# Editing a nanobody against a bacterial ABM domain-containing protein

The target is a bacterial ABM domain-containing protein: MSVHVLIERRFKGSPYPEHLQAIANFRIRAMEQGGYIRGETFVSREDPREVLVLSVWSSAEQWEKWLACEERRKLEEEMAAYLDGDSRIRVLRMAADYVSEAYSAGAGGE

The starting nanobody, numbered sequentially along its chain: QVQLVETGGGLVQPGGSLRLSCTASGFTYPIAGMTWYRQAPGKQRELVAVIALLTNTTNYTDSVRGRFTISRDNTKNMVYLQMNSLKPEDTAVYYCNVNFSRSWGQGTQVTVSS

Predicted starting complex, target first:
Amino acid sequence: MSVHVLIERRFKGSPYPEHLQAIANFRIRAMEQGGYIRGETFVSREDPREVLVLSVWSSAEQWEKWLACEERRKLEEEMAAYLDGDSRIRVLRMAADYVSEAYSAGAGGE
Amino acid sequence: QVQLVETGGGLVQPGGSLRLSCTASGFTYPIAGMTWYRQAPGKQRELVAVIALLTNTTNYTDSVRGRFTISRDNTKNMVYLQMNSLKPEDTAVYYCNVNFSRSWGQGTQVTVSS
Repeated sequence: MSVHVLIERRFKGSPYPEHLQAIANFRIRAMEQGGYIRGETFVSREDPREVLVLSVWSSAEQWEKWLACEERRKLEEEMAAYLDGDSRIRVLRMAADYVSEAYSAGAGGE
Repeated sequence: QVQLVETGGGLVQPGGSLRLSCTASGFTYPIAGMTWYRQAPGKQRELVAVIALLTNTTNYTDSVRGRFTISRDNTKNMVYLQMNSLKPEDTAVYYCNVNFSRSWGQGTQVTVSS
């Protein structure tokens, strides 16, 4: 079951190109791990210090192998110098998948 | 505010075992992963172990692989580090962390000496 991973980062100031390139470096290394499907980086129109990354992975296990990887940890530590607070990570599934599972196996009365 | 509390450190002989515990609280978002780090005097803090919390996927630094085991208790929001076959080189202050946060607890001292 695929998962969507949302990572929210707030920079100390408006990010320079090198900060956005550091996020692109995460994606390049993530693409070398199994299970990566796609990703996109967004900058908030209301506050350009807020940057969101949405990525799609073939499974939670594949995402978590990347999350637990020492290389990812080192990249996150390098990024931390530019951030105003911690990166926030949410792992999401498609609403259609939730609905399908919620009504399966005859347990729909709950 | 995130709060991290490490316990379970102590003095042990080489070859011995110790189990560390970490309690994490104060989160406004789900915890994606928890880590153990350690820092010996005069050295940089280094990663020891990671557990990612959806599937309990784990990873370890090479120097502890096969000797240390990270695990968690879903019902108590606790993470453990079981340390076996301890060596003098494992002497350090051990810290836990969540989501690679910049917030740190006080740590717990592990001392391995004869």

All structures and binding effects here, however plausible, are computed predictions rather than measurements.

## p.Phe100Tyr and p.Arg102Lys

What happens when the binder's CDR3 takes p.Phe100Tyr and p.Arg102Lys? The result is a predicted gain, and this mutant becomes the running best. Phe100 rests against target Leu67, Arg73 and Glu76; tyrosine keeps the last two contacts and hydrogen-bonds to the Leu67 backbone. Lys102 preserves arginine's bonds to target Ala80, Leu83 and Asp86. The new hydroxyl is a plausible cause, but the edits come together.

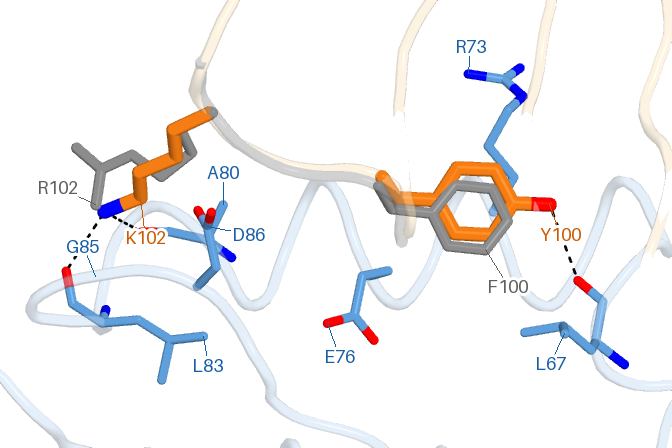
Binder edits p.Phe100Tyr and p.Arg102Lys near target Leu67, Arg73, Ala80 and Asp86, with old side chains gray, new ones orange and target residues blue. Here and below, any dashes link polar atoms that lie close in one sampled model; only those that persist from model to model count as bonds in the text.

## p.Ala32Asn

How does p.Ala32Asn fare in CDR1? It is superior by the score and is carried forward. Alanine only leans on Ile89, in a target strand, whereas asparagine also hydrogen-bonds to that residue's backbone. A small amide seems well suited to reaching the strand's polar main chain.

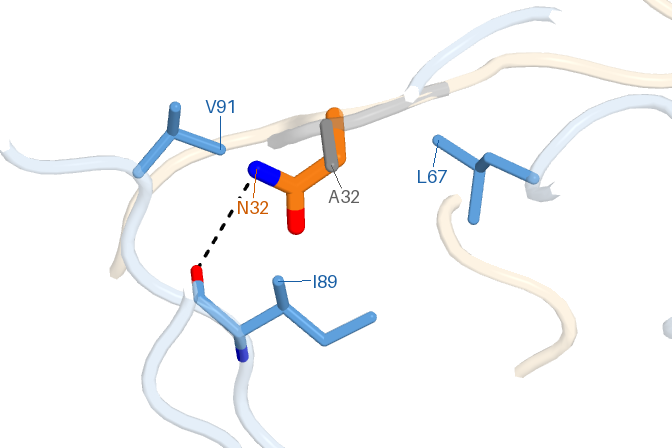
Binder edit p.Ala32Asn with target Leu67, Ile89 and Val91.

## p.Tyr29Leu

What about p.Tyr29Leu, in the same loop? It brings a large predicted loss. The tyrosine only grazes target Asp86 and Arg88, and leucine settles against Arg88. However, binder Asn32 loses its bond to target Ile89, so the damage may spread through the loop.

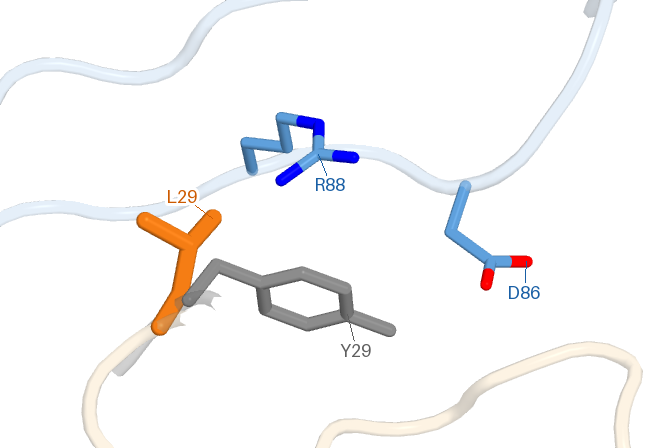
Binder edit p.Tyr29Leu with target Asp86 and Arg88.

## p.Tyr29Phe and p.Ala52Leu

Where does p.Tyr29Phe lead when joined by p.Ala52Leu in CDR2? This mutant is far inferior by the score, and no reliable binding arrangement emerges. Ala52 lies against Glu64 on a target helix, where leucine might crowd the fit, but either edit could be responsible.

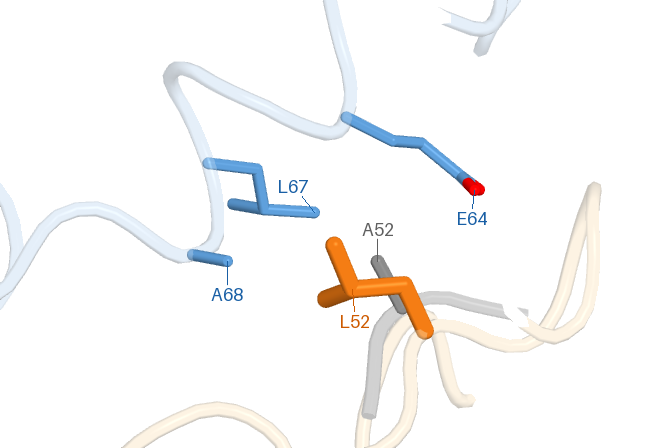
Binder edit p.Ala52Leu with target Glu64, Leu67 and Ala68.

## p.Asn59Ser and p.Tyr100Phe

What follows from p.Asn59Ser in CDR2 together with the reversion p.Tyr100Phe? A predicted loss follows. Serine keeps asparagine's bond to the backbone of target Ala68, while phenylalanine touches target Leu67 but cannot bond to it. The missing hydroxyl is the likelier culprit, though it is not isolated, and new framework contacts with target Glu70 and Arg73 do not compensate.

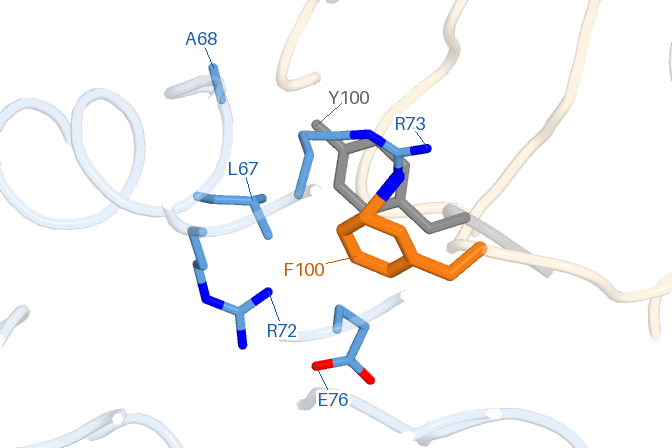
Binder edit p.Tyr100Phe with target Leu67, Arg73 and Glu76.

## p.Asn56Asp and p.Thr57Val

How do the CDR2 neighbours p.Asn56Asp and p.Thr57Val perform? They give a predicted gain, and both enter the running best. Binder residue 56 hardly reaches target Glu64 in either form, and valine, like threonine, lies against target Glu64 and Lys65. Valine may suit the hydrocarbon stems of those side chains, but the unchanged contacts do not explain the gain.

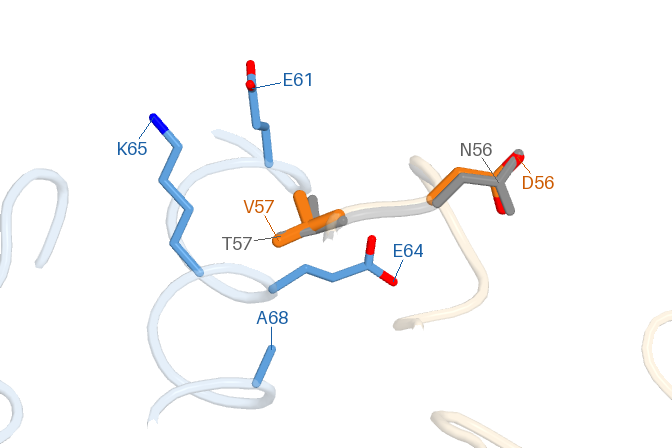
Binder edits p.Asn56Asp and p.Thr57Val with target Glu61, Glu64 and Lys65.

## p.Pro30Met and p.Asn32Phe

What do p.Pro30Met and p.Asn32Phe do to CDR1? The predicted loss is large, and the binder cannot be placed with confidence. Pro30, which just brushes target Ile89 and Arg90, may stiffen the loop, and phenylalanine cannot reproduce Asn32's bond to the Ile89 backbone. Either change could matter.

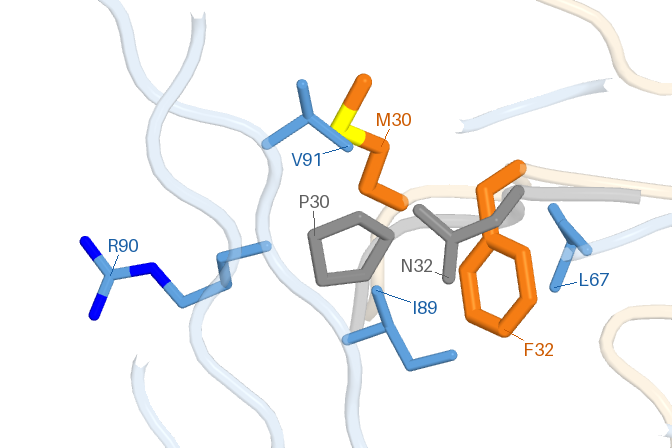
Binder edits p.Pro30Met and p.Asn32Phe with target Ile89, Arg90 and Val91.

## p.Tyr29Phe

And p.Tyr29Phe on its own? It is far inferior by the score. In the current running best, Tyr29 hydrogen-bonds to target Asp86 and rests on Arg88. Phenylalanine touches both without bonding, and binder Asn32 again loses its bond to target Ile89. Since only a hydroxyl is removed, that group probably helps seat this ring and its loop.

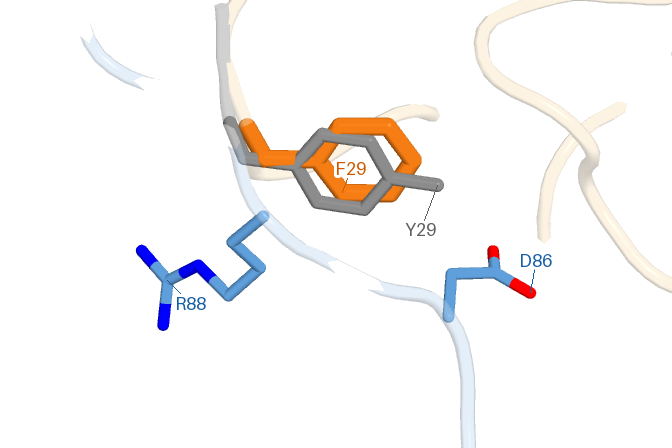
Binder edit p.Tyr29Phe with target Asp86 and Arg88.

## p.Tyr29Trp and p.Lys102Arg

How does p.Tyr29Trp behave alongside the reversion p.Lys102Arg? The pair is about level by the score, so the running best stands. Tryptophan gives up the bond to target Asp86 but spreads across Arg88 and Arg90. Arg102 keeps lysine's hydrogen bonds while shifting its packing from target Ala80 to Gly85. A broader ring may make up for the hydroxyl, although the two edits could also offset each other.

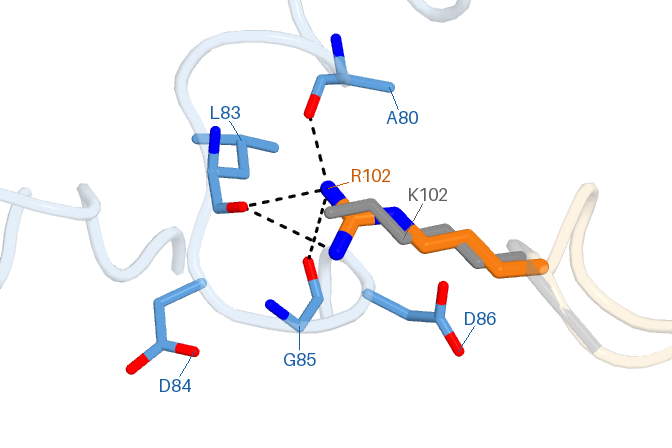
Binder edit p.Lys102Arg with target Ala80, Leu83, Gly85 and Asp86.

## p.Leu53Glu

What is the effect of p.Leu53Glu in CDR2? It causes a large predicted loss, leaving no dependable model of the complex. Leu53 bonds to target Glu64 through its own backbone, which glutamate could also do in principle. The likely trouble is a negative charge beside Glu64, where several binder backbone groups converge.

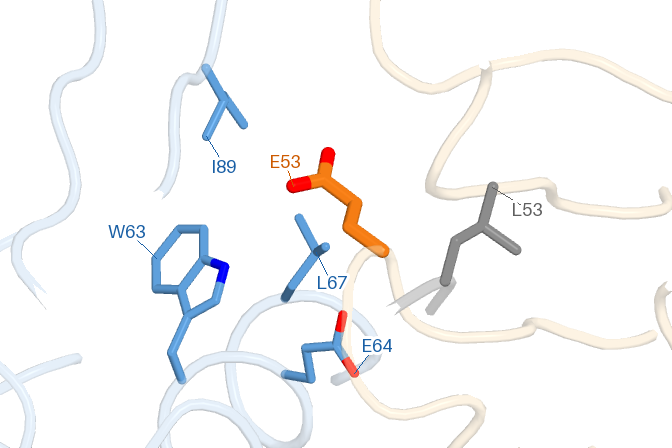
Binder edit p.Leu53Glu, overlaid on the earlier design's pose, with target Trp63, Glu64, Leu67 and Ile89.

## p.Thr55Trp

Further along CDR2, what comes of p.Thr55Trp? The mutant is far inferior by the score. Threonine holds target Glu64 with both backbone and side chain. Tryptophan retains the backbone bond and the packing on target Ala60 and Glu61, but loses the side-chain bond, and binder Asn32 lets go of target Ile89. A small hydroxyl apparently serves this spot better than bulk.

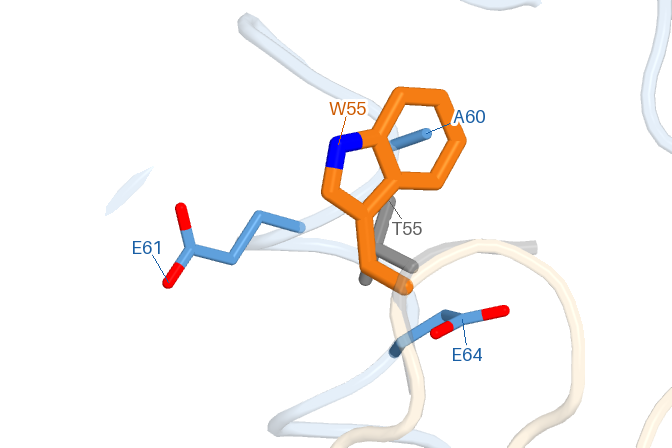
Binder edit p.Thr55Trp with target Ala60, Glu61 and Glu64.

## p.Tyr29His and p.Asn59Ile

What if p.Tyr29His accompanies p.Asn59Ile? A large predicted loss results, with no convincing docked position. Histidine is shorter than tyrosine and may miss target Asp86, while isoleucine has no polar group to replace asparagine's bond to the backbone of target Ala68. Their shares of the loss cannot be separated.

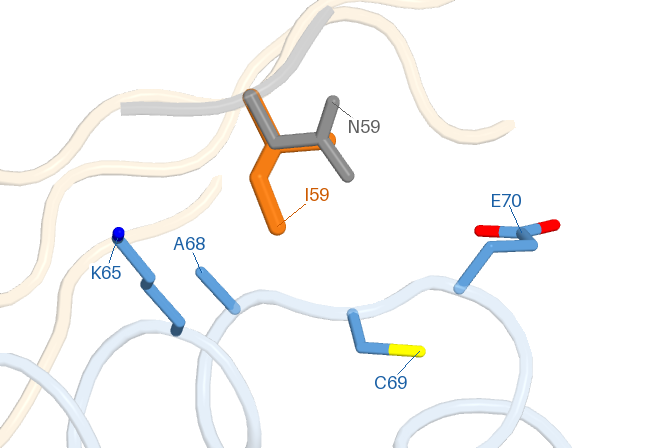
Binder edit p.Asn59Ile, overlaid on the earlier design's pose, with target Lys65, Ala68 and Glu70.

## p.Tyr100Leu

Back in CDR3, how does p.Tyr100Leu compare? It is inferior by the score. Leucine contacts target Arg73, Glu76 and Glu77 but forfeits the bond to the Leu67 backbone. Together with the phenylalanine comparisons, this suggests that a well-placed hydroxyl is worth more here than extra packing.

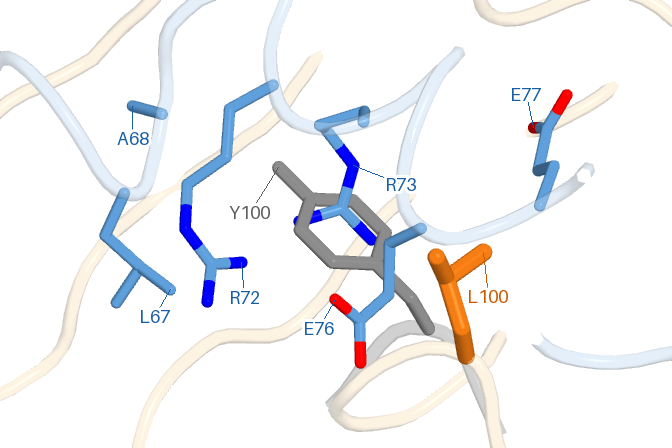
Binder edit p.Tyr100Leu with target Leu67, Arg73, Glu76 and Glu77.

## p.Asn32Tyr

What does p.Asn32Tyr bring to CDR1? It brings a large predicted loss. The ring presses against target Leu67 and Ile89, but the bond to the Ile89 backbone disappears, as does binder Tyr29's bond to target Asp86. The site seems to favor a compact polar residue, consistent with the results for alanine and phenylalanine.

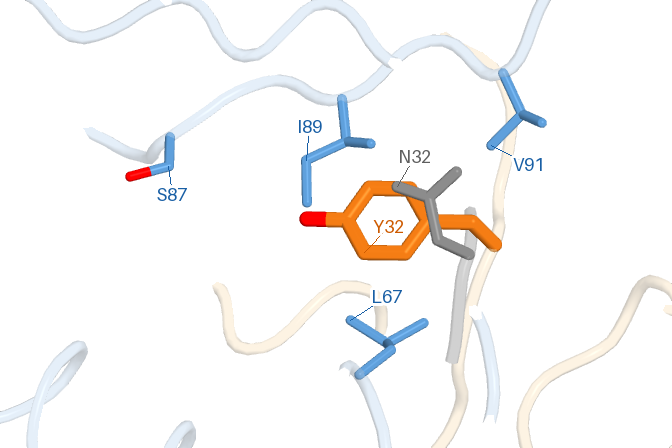
Binder edit p.Asn32Tyr with target Leu67, Ile89 and Val91.

## p.Thr28Gly and p.Ser101Thr

How do p.Thr28Gly in CDR1 and p.Ser101Thr in CDR3 turn out? Together they are inferior by the score. Glycine gives up a faint contact with target Arg88, while Thr101 hydrogen-bonds to target Asp86, which serine only touches in the running best. These contacts do not account for the loss; glycine may make CDR1 too flexible.

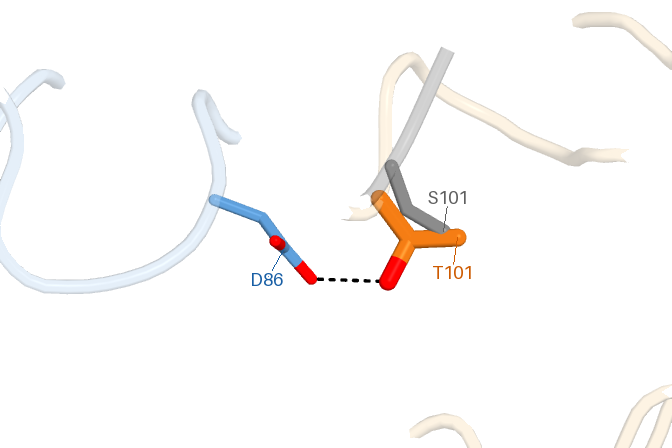
Binder edit p.Ser101Thr with target Asp86.

## p.Tyr29Lys and p.Leu54Tyr

What happens with p.Tyr29Lys plus p.Leu54Tyr in CDR2? The mutant is far inferior by the score and has no well-defined placement on the target. Lysine puts a positive charge near target Arg88, and tyrosine may be too bulky where Leu54 nestles against target Glu64 and Val91. Neither explanation is tested separately.

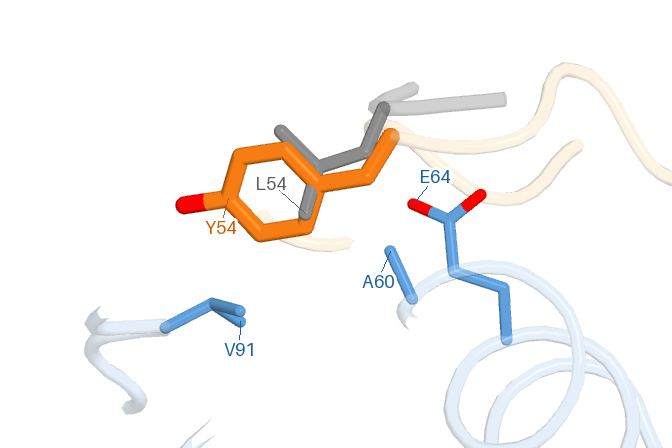
Binder edit p.Leu54Tyr, overlaid on the earlier design's pose, with target Ala60, Glu64 and Val91.

## p.Leu53His and p.Asn59Lys

How does CDR2 respond to p.Leu53His and p.Asn59Lys? The outcome is a predicted loss. His53 keeps the backbone bond to target Glu64, but Lys59 scarcely meets target Ala68 and drops the hydrogen bond that both asparagine and serine make. That points toward position 59, without clearing histidine.

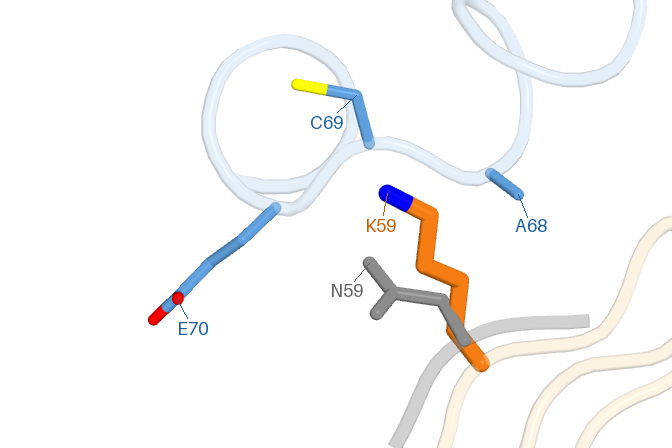
Binder edit p.Asn59Lys with target Ala68, Cys69 and Glu70.

## p.Gly33Ala

What difference does one methyl group make in CDR1, with p.Gly33Ala? It yields a predicted gain and joins the running best. Glycine has no stable target contact, and alanine only skims target Leu67. Elsewhere, binder Tyr100 now packs against Leu67, Lys102 adds a bond to the backbone of target Gly85, and Tyr29 bonds to target Arg88 instead of Asp86. The methyl may steady the loop and help its neighbours settle.

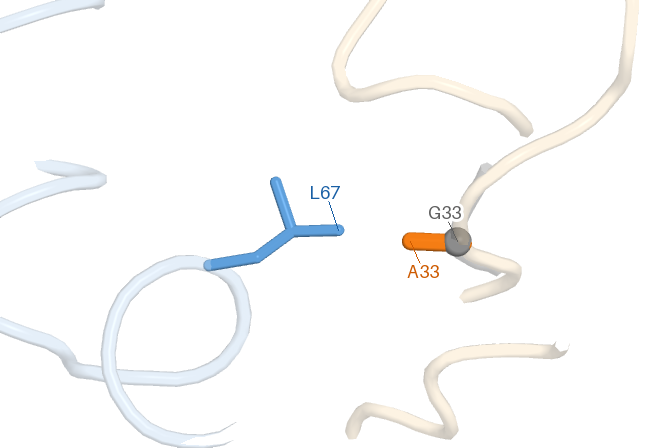
Binder edit p.Gly33Ala with target Leu67.

## p.Tyr29Asp and p.Leu54Arg

What do the charged edits p.Tyr29Asp and p.Leu54Arg produce? They produce a predicted loss. Asp29 replaces tyrosine's hydrogen bond and packing on target Arg88 with a salt bridge. Arg54 keeps the backbone bond to target Glu64 and the contact with Val91, but no longer packs on Glu64. Charge pairing may not repay the lost packing, though neither edit can be blamed individually.

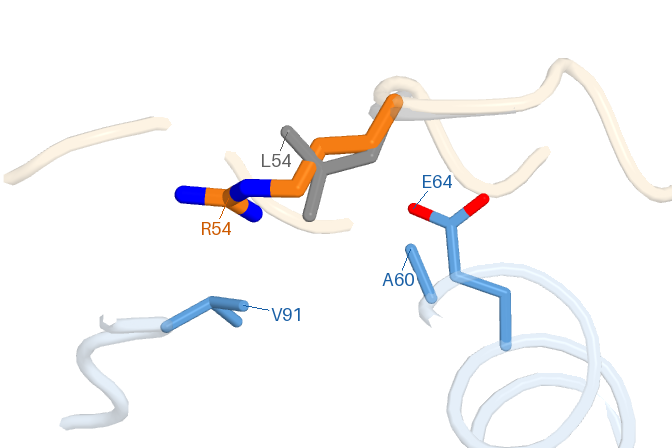
Binder edit p.Leu54Arg with target Ala60, Glu64 and Val91.

## The resulting design

The overall best carries p.Ala32Asn, p.Gly33Ala, p.Asn56Asp, p.Thr57Val, p.Phe100Tyr and p.Arg102Lys. It is far superior to the start by the score, and its interface is modelled with confidence.

Its sequence is: QVQLVETGGGLVQPGGSLRLSCTASGFTYPINAMTWYRQAPGKQRELVAVIALLTDVTNYTDSVRGRFTISRDNTKNMVYLQMNSLKPEDTAVYYCNVNYSKSWGQGTQVTVSS

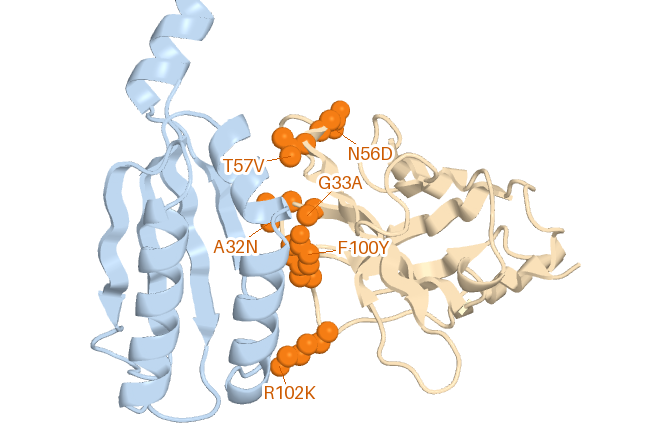
The whole final complex, with the target pale blue, the binder pale orange and the side chains that differ from the start as orange spheres.

## What this target wants from a binder

The predictions favor hydrogen bonds to the target's backbone, supported by close packing. Binder Asn32 offers a compact amide to target Ile89, Tyr100 a hydroxyl to Leu67, and Asn59 a short polar group to Ala68. At binder position 102, lysine or arginine reaches the target backbone at Ala80 and Leu83.

Target Glu64 anchors CDR2 through the backbones of binder residues 53 to 55 and the Thr55 hydroxyl. Around it, the favored design has small or aliphatic binder side chains: Ala52, Leu53, Leu54 and Val57. In CDR1, alanine is preferred to glycine at 33, and position 29 appears to want a large aromatic ring with a polar group beside target Arg88, either tyrosine or possibly tryptophan.

The predictions argue against phenylalanine or leucine at binder positions 29 and 100, bulky rings at 32 and 55, and glutamate at 53. On the weaker evidence of paired edits, they also discourage enlarging 52 or 54, placing a charge at 29, and giving up the hydrogen bond at 59.